Scientist: The target is a DUF4476 domain-containing protein from Methylobacterium: MAHYIKVVDGVVAVEQGGPDHLSKEEICGADAMQFVKAPPAVQAGFVQQSDGSFAPPPPPPAVANPTITSKADLFRRCTDQEAEAIEAALAAQPVRKRRLFETAQYISSDDPDFADLRAAAVKMFGADRAGELLAAS

The starting design is a 91-residue minibinder: SEEEVREFLNALAFIATADEDEDEEEYLSRNRSPEARRGARRALERLRRFFRKRGVDVKGPAALAEEYSRYMESLPPERRLAGLAREILAS

Computed backbone of the complex, before any changes:
């Protein structure tokens, strides 16, 4: 099976395929000059790379809102024992990270300054419970 | 006792922050308080004892924290934290 693509502005706009015995003109029609041969894996929407190959488009930037947890709700959700464990883990953090946690009103799931504390919570409480404590509020 | 359970859980929180490439000596040196160091050492010894009885012989604080977390996640929620701490301290 022969495979042809039409590239517009660095993106595969059209793909055409046909039996190998047909000419490019028979497969692509009057616009055949605008088509080039391509591997069958190259599909419409692929983006031309600097080396001439084609790759799937990057996923669109996710309109992913980070999970925001109020610190008050975090501690309202905790048992007293869980709150003590969080305080102990915080005491093990460098001063800068501890001060950031102490002054924050909210915790964002994508904040790298809290990544170690989130990992410790998973180890201390398990993934399910840590997720409950850090759920959006 | 409830105080021993609380001390163990606090020591475990320190252990949970251990880097995977730290050995016990490196980890304990980060804890400047002599009391916290003694607590963490006791907790590590209890975890090793508990898991050795279960056929798991790991030594570093990060490895012990991983084994603790794995075991805790296998338990129903009502047995976690204080309940598990009592089980470990009783072993």

Where do they meet?

Colleague: All structures and binding outcomes here are computed, not measured. The site is an alanine-rich, largely helical surface spanning target Q81 to Q93 and D116 to R129. The binder's first helix lies across it, with A13 against target A85, A88 and A89. Its fourth helix covers target K123 to A127.

Scientist: With the starting design as the current lead, what do the binder mutations A13->N/A18->D do?

Colleague: Predicted binding is weaker, with no reliable pose. Binder A13 rests on three target alanines, whose side chains offer asparagine no hydrogen bonds. That may be the cost, though loop residue A18, which grazes target K123, changes too.

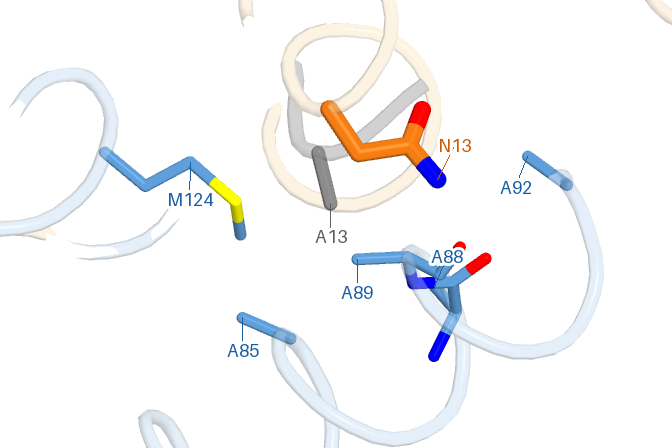
A13->N is shown with the old side chain gray, the new one orange, and target residues including A85, A88 and A89 blue. The close-ups each come from a single predicted structure, whose polar contacts are dashed; the text counts only contacts that most of the models share.

Scientist: And A13->S alone?

Colleague: It comes out behind in the prediction, and its placement is uncertain. Serine adds only a hydroxyl, so I infer that the target's alanine patch disfavors even a small polar group.

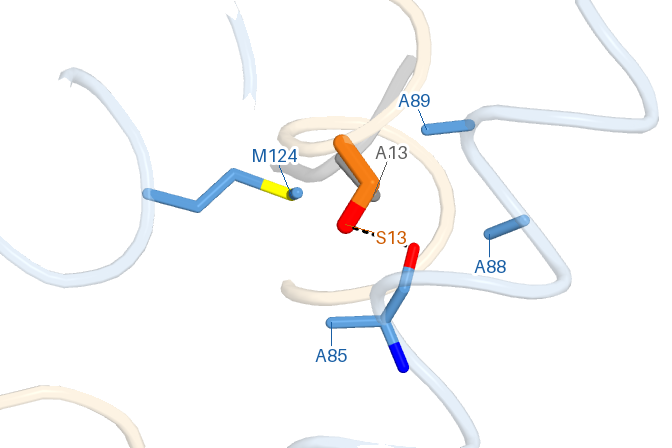
A13->S is shown with target A85, A88, A89 and M124.

Scientist: What about A16->D/E66->F, in the first and fourth helices?

Colleague: The predicted effect is negative. Binder A16 sits against target A120 and K123, while binder E66 forms a salt bridge with that lysine. This step puts a charge in a close contact and removes the bridging acid. Without a dependable pose, either could be responsible.

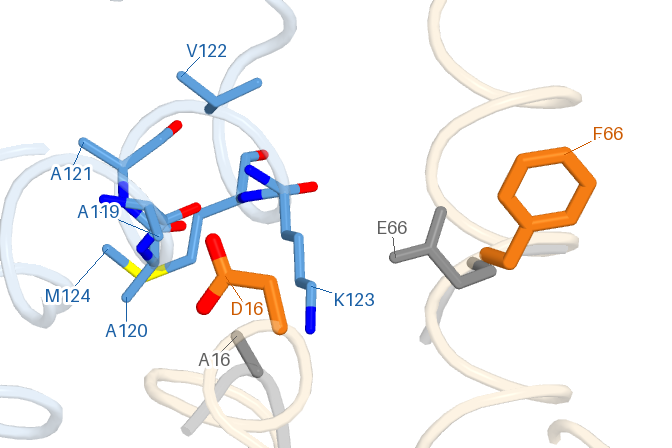
A16->D/E66->F is overlaid on the earlier pose near target A120 and K123.

Scientist: How does A16->F/F51->L fare?

Colleague: It is less likely to bind, by the model, and finds no settled position. Binder F51, in the third helix, has no lasting target contact. A ring at binder position 16 may crowd target A120 and K123, although replacing F51 could also disturb the fold.

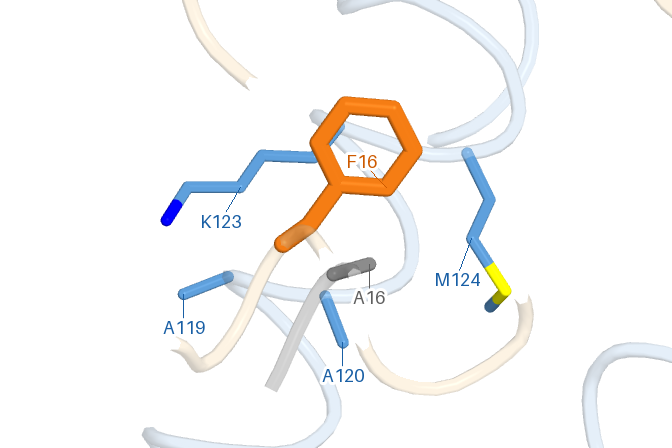
A16->F is overlaid on the earlier pose beside target A120, K123 and M124.

Scientist: And A16->Y/E73->W?

Colleague: The modelled interaction gets weaker, leaving the pose unresolved. Tyrosine may likewise be too bulky. Binder E73, in the fourth helix, touches target G126 and hydrogen-bonds to the backbone of target A127, an arrangement tryptophan is unlikely to keep.

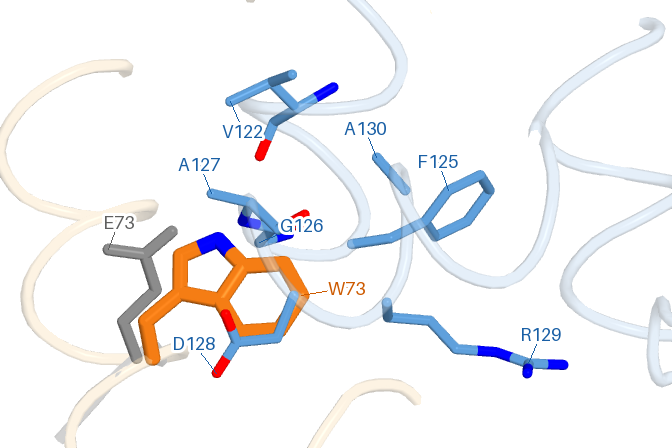
E73->W is overlaid on the earlier pose near target G126 and A127.

Scientist: What does L81->K do in the binder's loop?

Colleague: Predicted binding is weaker, with no clear docking. The leucine lies against target F125, and a charged lysine is probably a poorer partner for that aromatic ring.

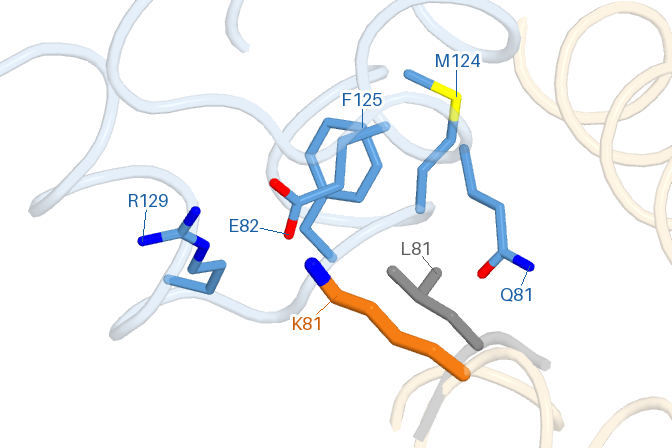
L81->K is overlaid on the earlier pose near target E82, F125 and R129.

Scientist: What happens with E73->D/A82->F?

Colleague: The pair falls behind in the prediction and cannot be placed reliably. Aspartate keeps the charge but may be too short to reach the backbone of target A127. Phenylalanine adds bulk in the fifth helix, where binder A82 only brushes target Q81.

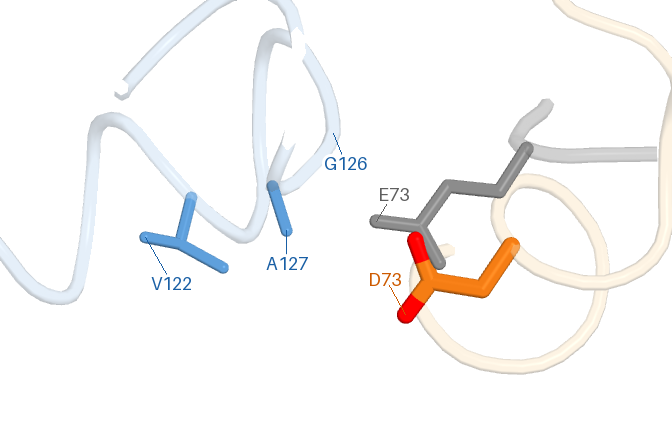
E73->D is shown with target V122, G126 and A127.

Scientist: And R6->H/A13->P, both in the first helix?

Colleague: By the model, binding is less likely, and no firm pose emerges. Binder R6 only skims target E84, whereas A13 sits on the alanine patch. Proline could distort the helix there, but this step does not isolate it.

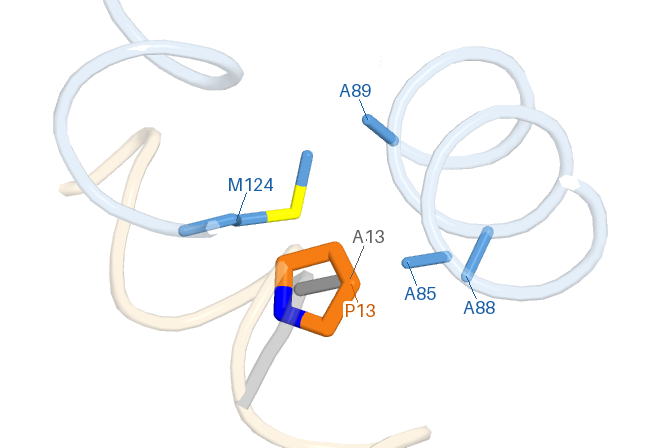
A13->P is shown with target A85, A88 and A89.

Scientist: How about Y68->R/E73->R?

Colleague: The effect is negative in the prediction, with no trustworthy pose. Binder Y68 lightly touches target K123 and M124, so arginine there might repel the lysine. The other arginine reverses the charge facing target G126 and A127.

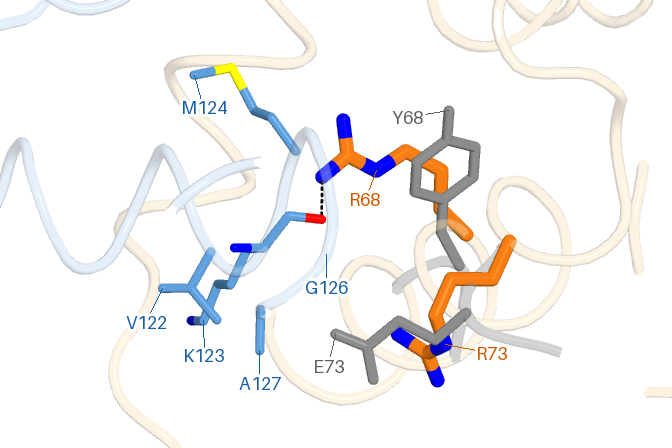
Y68->R/E73->R is shown with target K123, M124, G126 and A127.

Scientist: What comes of N10->R/E73->M?

Colleague: Predicted binding is about the same, so neither is kept. In the first helix, R10 touches target A88 as the asparagine does. Binder M73 retains contact with target G126 but loses the hydrogen bond to A127, suggesting that bond is dispensable, at least in this pairing.

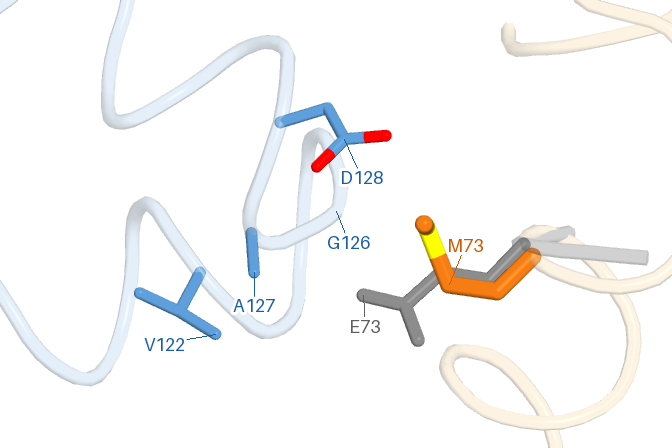
E73->M is shown with target G126 and A127.

Scientist: And L9->E/L81->M?

Colleague: This step weakens the modelled interaction and leaves the pose in doubt. Binder L9, in the first helix, rests against target Q81, and glutamate may be costly to bury there. Methionine is a milder change opposite target F125, but could contribute.

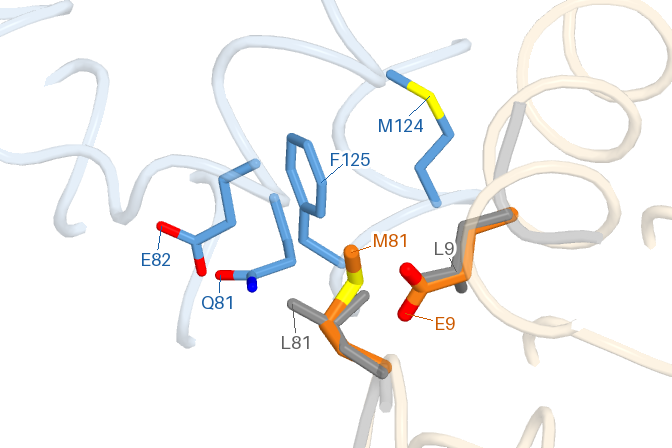
L9->E/L81->M is shown with target Q81, E82, M124 and F125.

Scientist: What about M72->K/R80->M?

Colleague: It comes out behind in the prediction, without a convincing pose. Binder M72, in the fourth helix, covers target M124 and F125, while loop residue R80 hardly reaches F125. Putting a charge against those nonpolar side chains is a plausible cause, though untested alone.

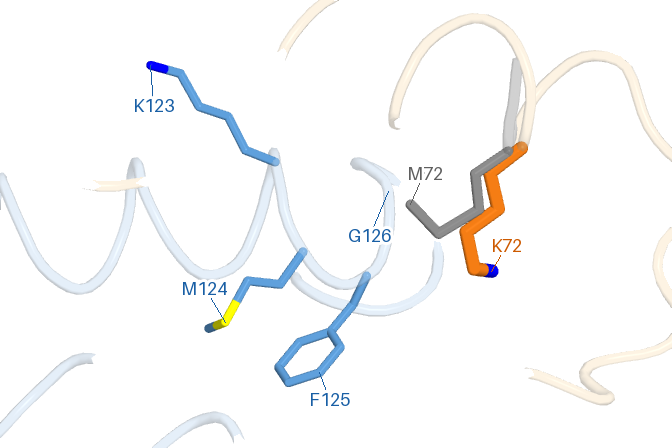
M72->K is overlaid on the earlier pose beside target M124 and F125.

Scientist: And A65->G/Y68->F, in the fourth helix?

Colleague: Predicted binding is weaker, and the placement is unclear. Both original residues merely graze target K123, with Y68 also near target M124, so contacts explain little. Glycine might loosen the helix.

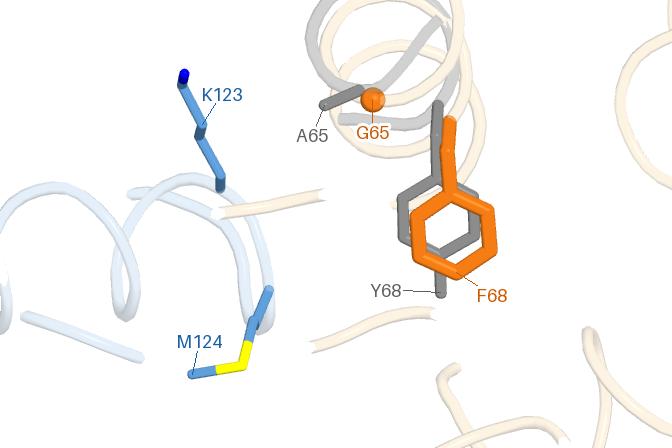
A65->G/Y68->F is shown with target K123 and M124.

Scientist: The current lead is still the starting design. What does F14->R do?

Colleague: Predicted binding is far stronger, and this becomes the current lead. In the first helix, F14 touches target A91 and A92, whereas R14 touches A88 and A92. Binder L12 and A13 now reach target M124, and binder M72 reaches target G126, while A13 leaves target A88. Arginine can lay its carbon chain on alanines with its charge in water, which may let the helix settle closer to M124.

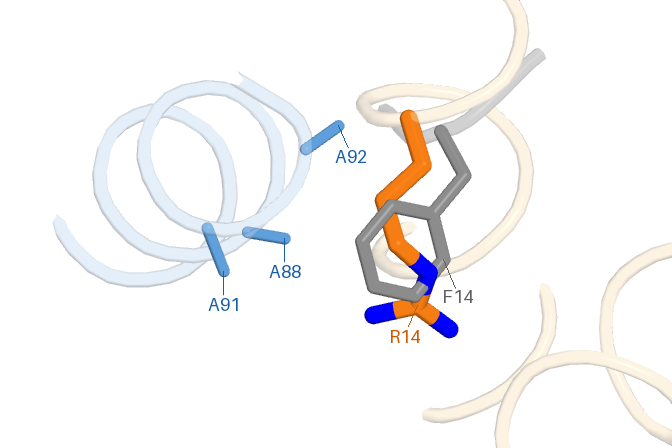
F14->R is shown with target A88, A91 and A92.

Scientist: On that design, how does A16->L do?

Colleague: It falls far behind in the prediction. Binder A16 contacts target A120 and K123. Leucine instead meets K123 and M124, and binder L12 loses its hold on M124. This single mutation suggests there is little room here, consistent with the aspartate, phenylalanine and tyrosine variants.

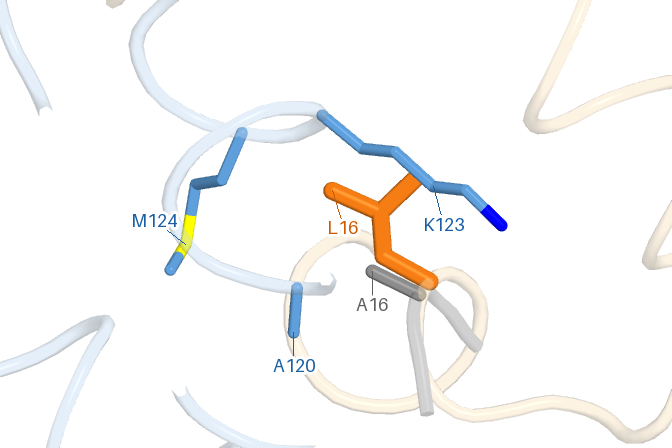
A16->L is shown with target A120, K123 and M124.

Scientist: What about R6->Q/A13->M?

Colleague: The modelled interaction gets stronger, and both mutations join the current lead. Binder A13 touches target A85 and M124, and methionine extends that to I86, A89, A120, A121 and F125, bridging both target helices. Binder Q6 gives up the salt bridge that R6 has by now formed with target E84, but touches E84 and Q81 and hydrogen-bonds to the Q81 backbone.

Elsewhere, binder L9 shifts from target Q81 to M124, binder S69 bonds to the backbone of target K123, and binder T17 leaves target A89. A flexible nonpolar chain plausibly suits this groove better than asparagine, serine or proline, but neither mutation can take sole credit.

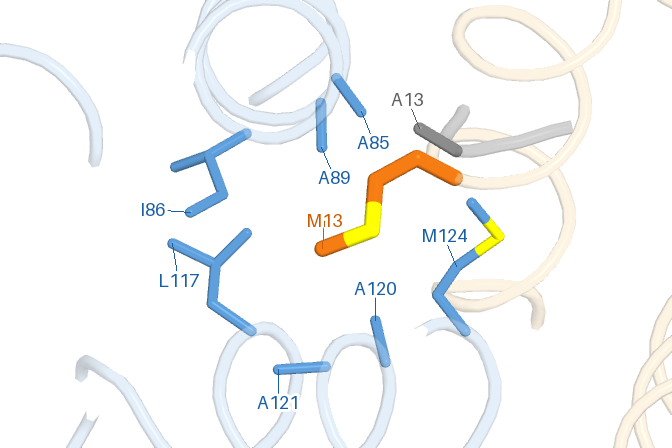
A13->M is shown with target A85, I86, A89, A120, A121 and M124.

Scientist: And reverting with R14->F?

Colleague: The predicted effect is strongly negative, so arginine stays. Phenylalanine keeps target A92 but loses A88, and binder M13 loses target I86. This supports the idea that R14 helps seat the helix.

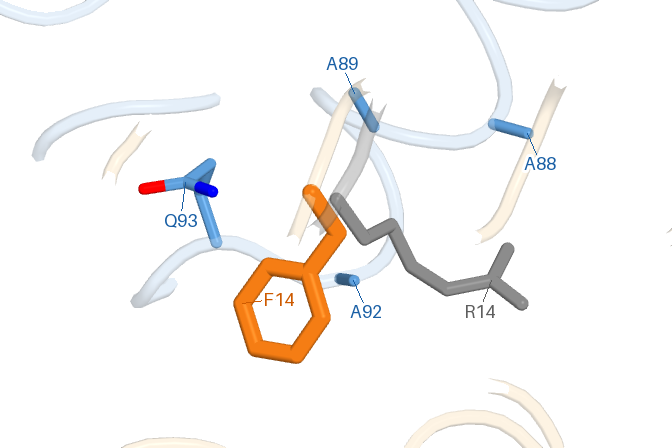
R14->F is shown with target A88, A89, A92 and Q93.

Scientist: What does L81->E do?

Colleague: Predicted binding is essentially unchanged, and the current lead stands. Like leucine in this design, glutamate touches target E82 and F125, though it brings a like charge near E82. Binder N10 gains contact with target E84, while binder S69 loses its backbone hydrogen bond. Charge itself is apparently tolerated, so the lysine result may reflect its sign or the earlier design.

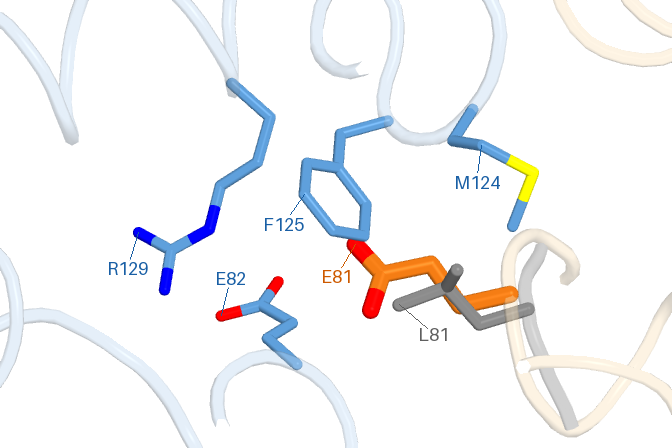
L81->E is shown with target E82, F125 and R129.

Scientist: And L12->F/L81->E?

Colleague: The pair comes out ahead in the prediction and becomes the current lead. In the first helix, L12 touches target M124, while the larger F12 covers both K123 and M124. Binder E81 again meets target E82 and F125, despite the like charge. Binder N10 gains target E84 and a hydrogen bond to the A85 backbone. Binder S69 loses its backbone bond, and binder E73 no longer rests on target G126. Since L81->E alone is neutral, the ring probably supplies the gain, though the two could cooperate.

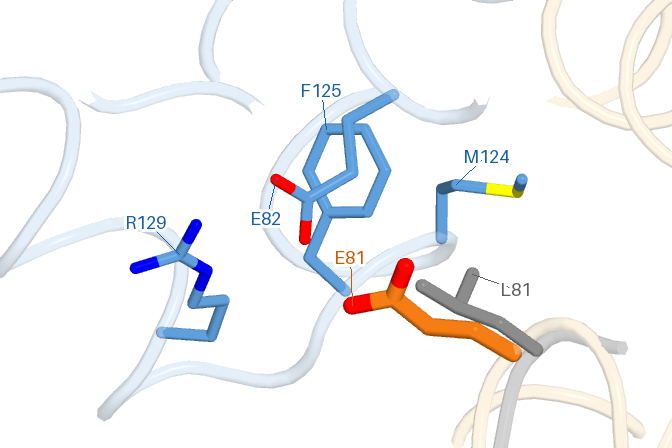
L81->E is shown with target E82, M124, F125 and R129.

Scientist: Which design is best overall?

Colleague: The one carrying R6->Q/L12->F/A13->M/F14->R/L81->E, which has a confidently modelled interface and far stronger predicted binding than the start: SEEEVQEFLNAFMRIATADEDEDEEEYLSRNRSPEARRGARRALERLRRFFRKRGVDVKGPAALAEEYSRYMESLPPERREAGLAREILAS

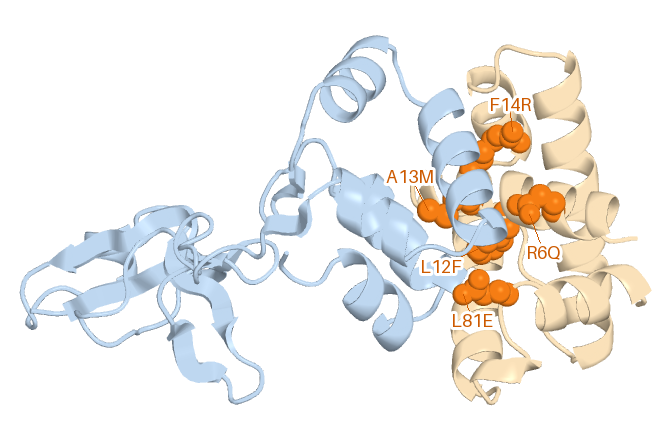
The final complex shows the target in pale blue, the binder in pale orange, and side chains that differ from the start as orange spheres.

Scientist: So what does this target want from a binder?

Colleague: The predictions favor a first helix fitted closely to the target's alanines and M124. The clearest evidence is for arginine over phenylalanine at binder position 14, and a small alanine at 16. They also favor an aromatic ring at 12, and a long nonpolar methionine at 13 together with a hydrogen-bonding glutamine at 6.

The favored design keeps binder L9 and M72 nonpolar, and binder E66 paired with target K123, though these are only changed in pairs. Binder position 81 accepts leucine or glutamate against target F125. The predictions argue against small polar residues at 13, bulk at 16 and lysine at 81, and, less certainly, against proline at 13 or charges at 9 and 72.